# Side-chain swaps in a minibinder for a DSBA-like protein

The target is a DSBA-like thioredoxin domain-containing protein from Actinomycetota.

Target sequence: MIDLVVYGDFNCPFSALASERVDELERRGIATVEWRAVEHDRGIPAAGVEISGDVAQMLTDELAQIRGLLDRGEPDRLQLPIRQVNTRLAITRYAGAPNESRPELRHEIFASHWQRAERIDDAVVLDDLGAGPANNVAAEEWRAAWQAATDPIVPVLVLPDGYVSRGLGALARLAGLLA

Starting minibinder: SLKSLFEEFKGMSKEELEKRLKSLYERADKLEKEDKEKGGGDPSIKSQIFDIYDEIFAIRLYLYLKAQQ

Predicted complex (target, then binder):
């Protein structure tokens, strides 16, 4: 059993693919993963950004790239979300959840945003997903560790000995562990 | 693949793997400097660097798992 740390953001589609691979690693008993949610783009306003024009094209291109990264047997589930959301609330409410509920909560937050086009910046949506009370301290600790390890990029995979893989490299390494 | 690399590593001592790791870091550093001096972005150099980091990942993971034994 390998102890891994993964940094990801709920509004990042590459982080969503990392989360699917983490689900499979955990289900198969290959790894124990501590997922640390981070806000990789603090420029997104609290109300979020409309997905239209250049933003819609960028996200469509990213989803197409992700489809090219899928291994055989990986489902093509990700769709354009309803909005490019500010993830601060989702992150702090994820950090406030008990450790034993975090893997399912992570899965549900990503699925809510990327598969069901739901507003994960809405407290009622997060309540329905089983999110915890806001834990700003834990979320800021994760962010500080992430900023110390890398530029503002997600996903990031950290091995038990401290070795860091970033972005597409992180996705490739997760796939390699499953192969 | 990670599996095939692990099979290769089984035939190597810890000391041999640590030497290869040092050599891989040195080779990656050299390639990064060469790419920068040539303006950067050479796909062949980027591919070689990616392969080096892939092997670094595999060696570090193998050594960690063996130490947990």
């Amino acid at each position: 059993m390998i102890d891994l740390v993964v940094y990801g953001d709920f509004n990042c589609p590459f982080s969503a693919l990392a989360s699917e691979r983490v689900d499979e690693l955990e289900r198969r008993g290959i790894a124990t993963v501590e997922w640390r949610a981070v806000e990789h783009d603090r420029g997104i306003p609290a109300a979020g950004v409309e997905i239209s024009g250049d933003v819609a094209q960028m996200l469509t291109d990213e989803l197409a790239q992700i489809r090219g990264l899928l291994d055989r047997g990986e489902p093509d589930r990700l769709q354009l979300p309803i909005r490019q959301v500010n993830t601060r609330l989702a992150i702090t409410r994820y950090a406030g959840a008990p450790n034993e509920s975090r893997p399912e909560l992570r899965h549900e937050i990503f699925a809510s945003h990327w598969q069901r086009a739901e507003r994960i910046d809405d407290a009622v949506v997060l309540d329905d997903l089983g999110a915890g009370p806001a834990n700003n301290v834990a979320a800021e600790e994760w962010r500080a560790a992430w900023q110390a390890a890398t530029d503002p990029i997600v996903p990031v995979l950290v091995l038990p000995d401290g070795y860091v893989s970033r972005g597409l490299g992180a996705l490739a390494r997760l796939a390699g562990l499953l192969a | 693949s990670l599996k095939s690399l692990f099979e290769e590593f089984k035939g190597m001592s810890k000391e041999e793997l640590e030497k290869r790791l040092k050599s891989l870091y040195e080779r990656a550093d050299k390639l990064e400097k060469e790419d920068k001096e040539k303006g950067g972005g050479d796909p062949s150099i980027k591919s070689q660097i990616f392969d080096i980091y892939d092997e670094i990942f595999a060696i570090r993971l193998y050594l960690y798992l063996k130490a947990q034994q």

All structures here are computed, and each effect on binding is a prediction from the modelled interface rather than a measurement.

## The binder's third helix and the target's Pro160 loop

The first mutant combines Ile56Phe, Tyr64Pro and Leu65Phe, and falls far behind the starting design, our reference, in the prediction. In the reference, these positions on the binder's third helix meet target Tyr163, Pro160 and, faintly, Ile2, respectively. The mutant has no reliable docking arrangement. Proline may disrupt the helix, though either new phenylalanine could contribute.

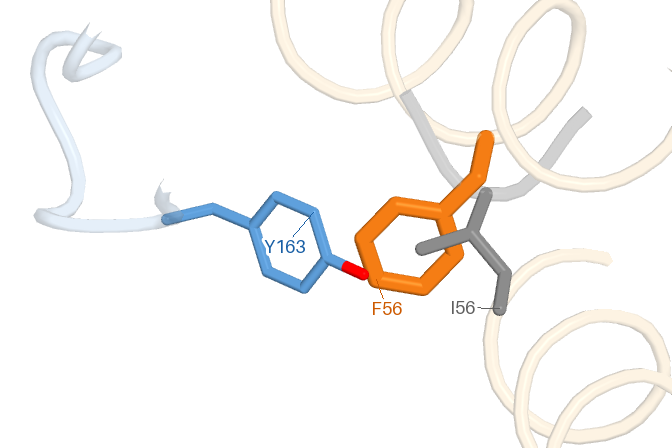
Ile56Phe beside target Tyr163, with the old side chain gray, the new one orange and target residues blue. Each close-up shows one of several predicted models, with close polar atoms joined by dashes; the text counts only contacts that most of the models share.

Leu61Ile with Tyr64Phe is computed to be unfavorable. Binder position 61 still lies against target Ile2 and Leu159, and position 64 against target Pro160. The unchanged contacts leave the loss unexplained.

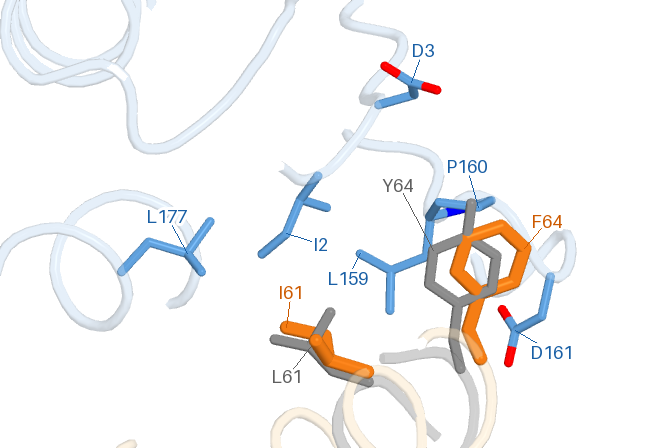
Leu61Ile and Tyr64Phe near target Ile2, Leu159 and Pro160.

Lys3Val, Asp54Glu and Phe57Ile together give a predicted loss. Position 3 still grazes target Ala179, and Glu54 keeps the salt bridge to target Arg173. Ile57 retains target Tyr163 and Arg173 but loses Leu159 and Leu177, while neighboring contacts rearrange. Isoleucine may be too short to span this hydrophobic patch.

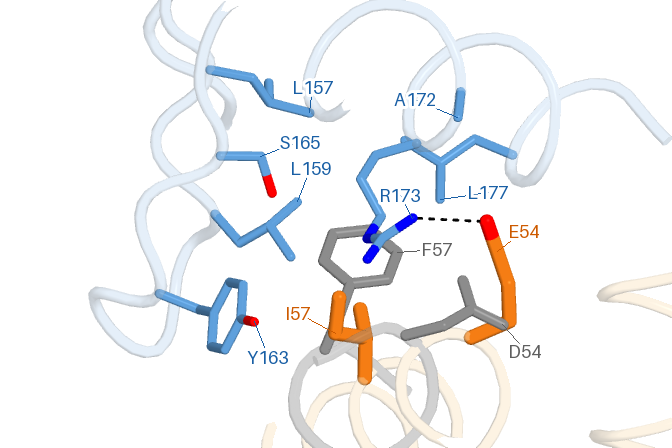
Phe57Ile and Asp54Glu with target Leu159, Tyr163, Arg173 and Leu177.

Pairing Lys3Arg with Tyr64Phe also comes out behind in the prediction. Arg3 only brushes target Ala179, as lysine did, and Phe64 adds target Asp161 to its Pro160 contact. Appearing in two losing mutants makes Tyr64Phe a suspect, although neither isolates it.

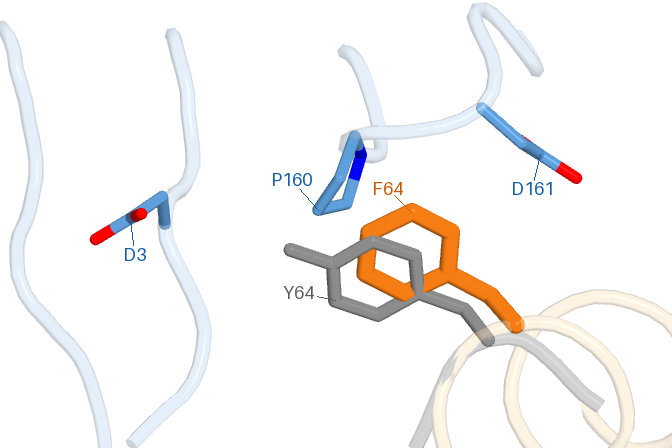
Tyr64Phe beside target Pro160 and Asp161.

Tyr64His plus Leu65Arg is predicted to destabilize the complex. His64 keeps target Pro160 and adds Ile2, but Arg65 gives up leucine's faint touch on that isoleucine. Binder Arg60 also stops packing against target Asp161. A smaller, more polar ring may cover the proline less well.

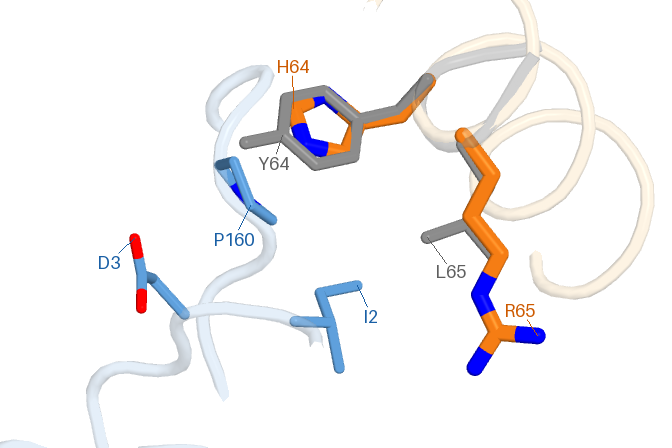
Tyr64His and Leu65Arg near target Ile2 and Pro160.

Asp54Ser with Tyr64Trp comes out ahead in the prediction. Ser54 replaces the salt bridge to target Arg173 with a hydrogen bond, and Trp64 rests on target Pro160 as tyrosine did. Proline stacks well against aromatic faces, so the broader indole may help, but the credit belongs to the pair. Both swaps enter the reference.

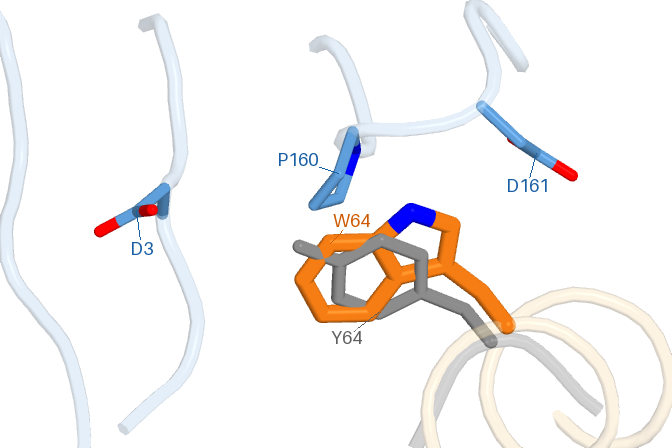
Tyr64Trp beside target Pro160 and Asp161.

## The surface around target Leu159, Asp161 and Tyr163

Phe50Leu, Arg60Gln and Leu61Val bring a large predicted loss, with no dependable pose. In the reference, Phe50 covers target Gly169 and Ala172, and Leu61 meets target Ile2 and Leu159. Arg60 lies along target Tyr163 and forms a salt bridge with Asp161. Shrinking both hydrophobic side chains while removing that charge probably weakens several anchors at once.

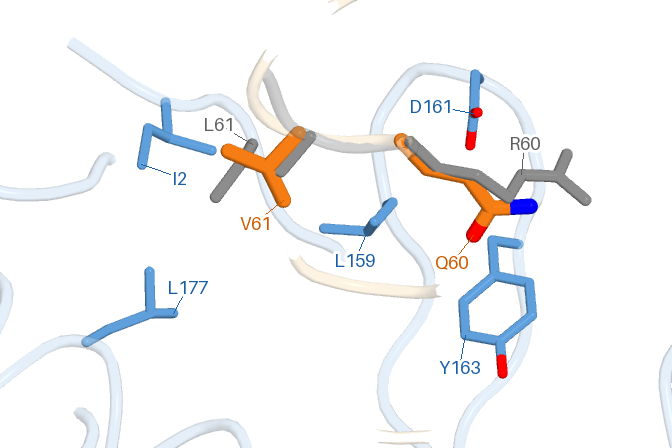
Arg60Gln and Leu61Val overlaid on the reference pose, near target Ile2, Leu159, Asp161 and Tyr163.

The mutant carrying Ser54Gly, Arg60His and Leu61Phe is computed to be strongly unfavorable, and its pose shifts. Glycine cannot make serine's side-chain hydrogen bond to target Arg173, and His60 offers target Asp161 a hydrogen bond instead of a salt bridge. Phe61 keeps target Ile2 but trades Leu159 for Leu177, perhaps because the ring fits leucine's space poorly.

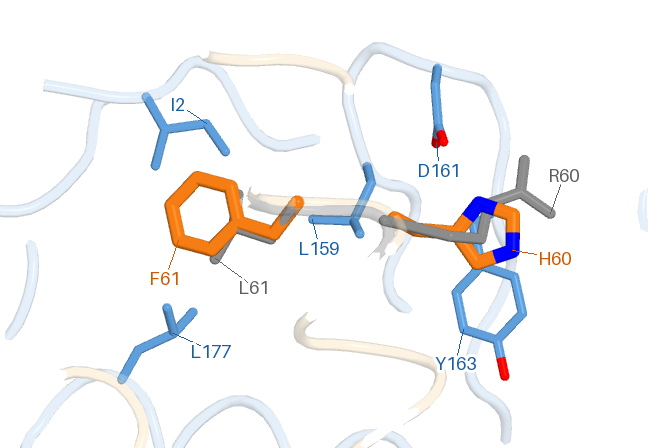
Arg60His and Leu61Phe with target Ile2, Leu159, Asp161 and Leu177.

Combining Phe50Glu, Phe57Ile and Trp64Leu is predicted to destabilize the complex greatly, leaving its geometry uncertain. Three aromatic rings disappear, including Phe57, which in the reference reaches target Leu157, Leu159, Tyr163, Arg173 and Leu177. Glutamate also seems ill suited to the nonpolar spot at target Gly169 and Ala172.

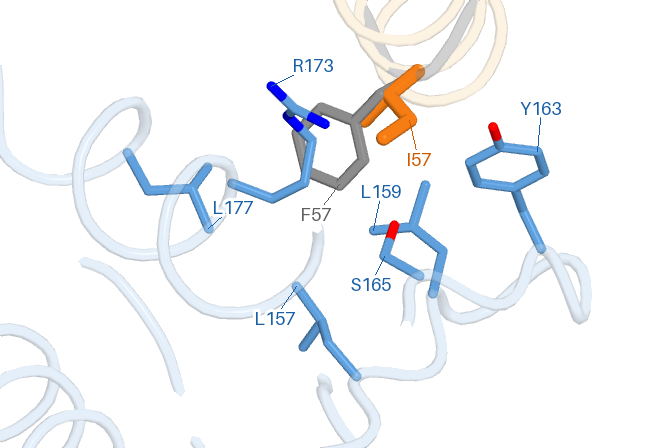
Phe57Ile overlaid on the reference pose, among target Leu157, Leu159, Tyr163 and Leu177.

Phe50Tyr, Leu61Ile and Leu65Gln land far behind in the prediction. Tyr50 keeps target Ala172 but loses Gly169, Ile61 retains leucine's partners, and Gln65 skims target Met1 and Ile2. Binder Ser54 loses its hydrogen bond to target Arg173, and binder Ile56 leaves target Tyr163. The added hydroxyl or the new branching may unsettle how the helix sits.

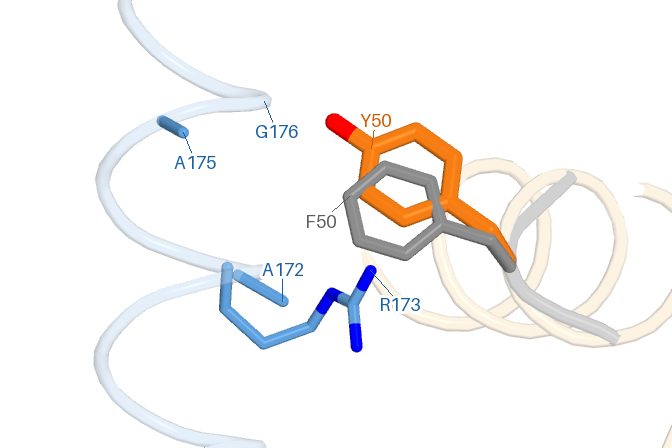
Phe50Tyr near target Ala172 and Arg173, with the old binder overlaid on the new pose.

A steep predicted loss follows Ile56Met, Phe57Val and Arg60Val, and no trustworthy pose emerges. All three original residues press on target Tyr163. The short valines probably leave that ring poorly covered, and Val60 has no charge to pair with target Asp161.

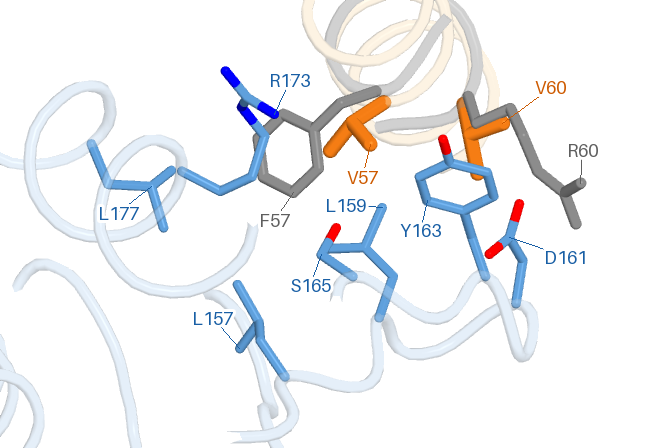
Phe57Val and Arg60Val overlaid on the reference pose, near target Leu159, Asp161 and Tyr163.

Arg60Leu with Leu61Met is computed to be highly unfavorable, again without a well-defined pose. Methionine preserves the hydrophobic character facing target Ile2 and Leu159, whereas leucine cannot form the salt bridge to target Asp161. The missing charge is the likelier cause.

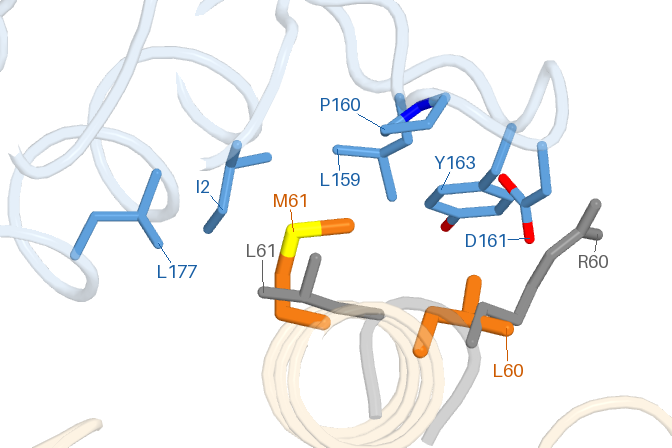
Arg60Leu and Leu61Met near target Ile2, Leu159 and Asp161.

Tyr25Phe and Phe57Tyr put the mutant far behind in the prediction, with its placement unresolved. Tyr25, on the binder's second helix, has only a glancing contact with target Tyr163 in the reference. Phe57 sits among target leucines, where an added hydroxyl could be crowded or lack a partner.

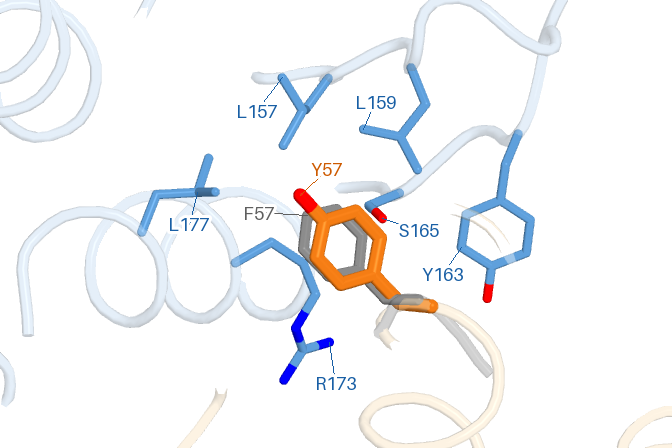
Phe57Tyr overlaid on the reference pose, among target Leu157, Leu159, Tyr163 and Leu177.

For Leu61Asn with Trp64Tyr, the predicted loss is large and the docking uncertain. Asparagine brings a polar amide to the position facing target Ile2 and Leu159, which is probably costly to bury. Tyr64 restores the smaller ring that met target Pro160 in the starting design.

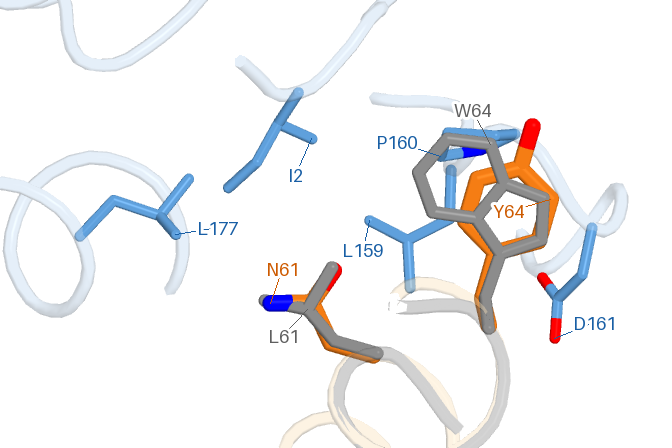
Trp64Tyr and Leu61Asn overlaid on the reference pose, near target Ile2, Leu159 and Pro160.

## The binder's first helix and the target's Arg173 helix

Leu2Ala plus Arg60Met is predicted to be strongly destabilizing, and the binder adopts a different pose. Position 2 moves from target Leu177 to Met58, and position 60 from target Asp161 and Tyr163 to Asp41. These new contacts probably reflect a binder that has lost its hold on the original site.

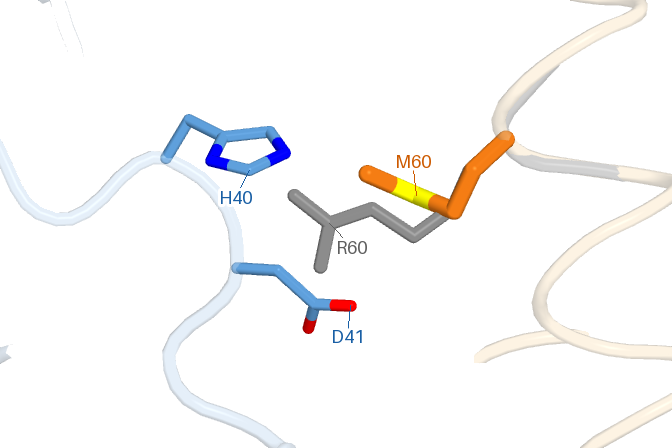
Arg60Met near target His40 and Asp41, with the old binder overlaid on the new pose.

Ser4Ala, Gly11Lys and Tyr53Gln yield a predicted gain. Positions 4 and 11, on the binder's first helix, make no lasting target contact before or after, and Gln53 skims target Tyr163 and Arg173 just as tyrosine does in the reference. The contacts do not explain the gain, though alanine and lysine generally favor helices more than serine and glycine do. All three swaps join the reference.

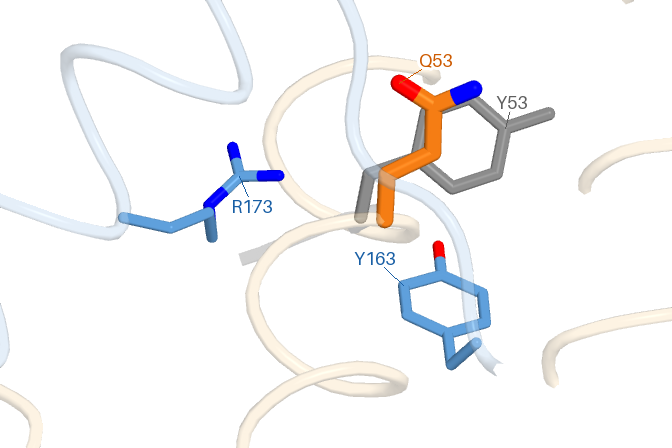
Tyr53Gln beside target Tyr163 and Arg173.

Ser54Thr with Phe57Ile comes out behind in the prediction. Thr54 lies against target Gly176 instead of hydrogen bonding to Arg173, and Ile57 loses target Leu157 while keeping its other partners. Binder Phe50 gains target Ala175 and Gly176 but leaves Gly169, and binder Leu2 and Ile56 lose their packing. The two β-branched side chains may seat the helix less snugly.

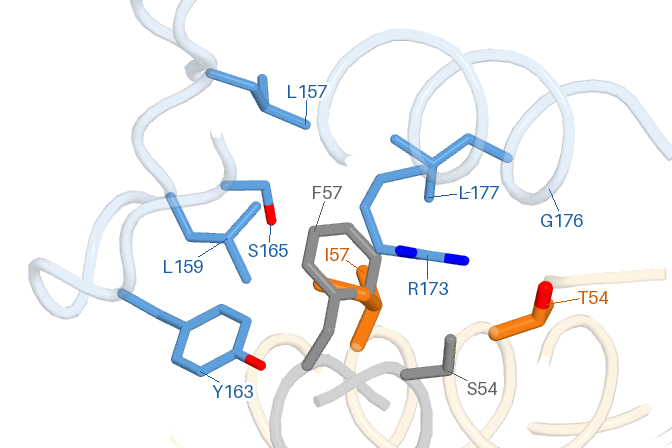
Phe57Ile and Ser54Thr with target Leu157, Arg173 and Gly176.

## What this target wants from a binder

The best design carries Ser4Ala, Gly11Lys, Tyr53Gln, Asp54Ser and Tyr64Trp. It comes out far ahead of the start in the prediction, with a confidently modelled interface.

Final sequence: SLKALFEEFKKMSKEELEKRLKSLYERADKLEKEDKEKGGGDPSIKSQIFDIQSEIFAIRLYLWLKAQQ

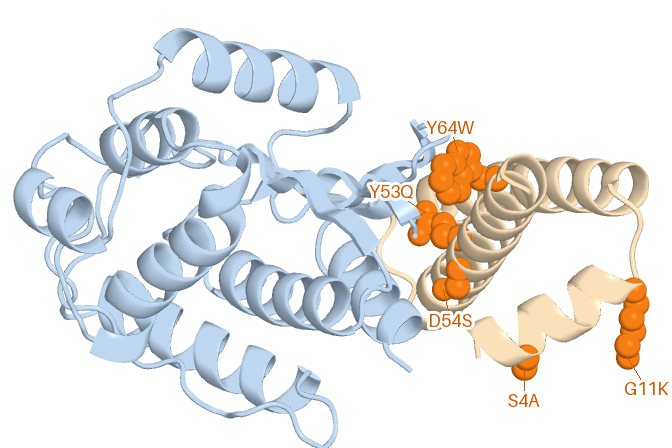
The final complex, with the target pale blue, the binder pale orange and side chains that differ from the start as orange spheres.

The predictions favor an interface carried by the binder's third helix, with Phe57 spanning target Leu157, Leu159, Tyr163, Arg173 and Leu177. Around it, they favor positively charged Arg60 at target Asp161, hydrophobic Leu61 against target Ile2 and Leu159, and Phe50 over target Gly169 and Ala172. Every mutant that changes one of these four falls behind, although always with other swaps present.

At the edges, the favored pairing is a broad Trp64 ring on target Pro160 and a small Ser54 hydrogen bonding to target Arg173. Binder Ile56 packs against target Tyr163, while on the first helix Leu2 meets target Leu177 and Lys3 hydrogen bonds to the backbone of target Ala179. Helix-friendly residues away from the interface may also help.

The predictions argue against removing the charge at binder position 60, shrinking the rings at 50 and 57 or adding hydroxyls to them, reshaping Leu61 or making it polar, and placing proline in the binding helix.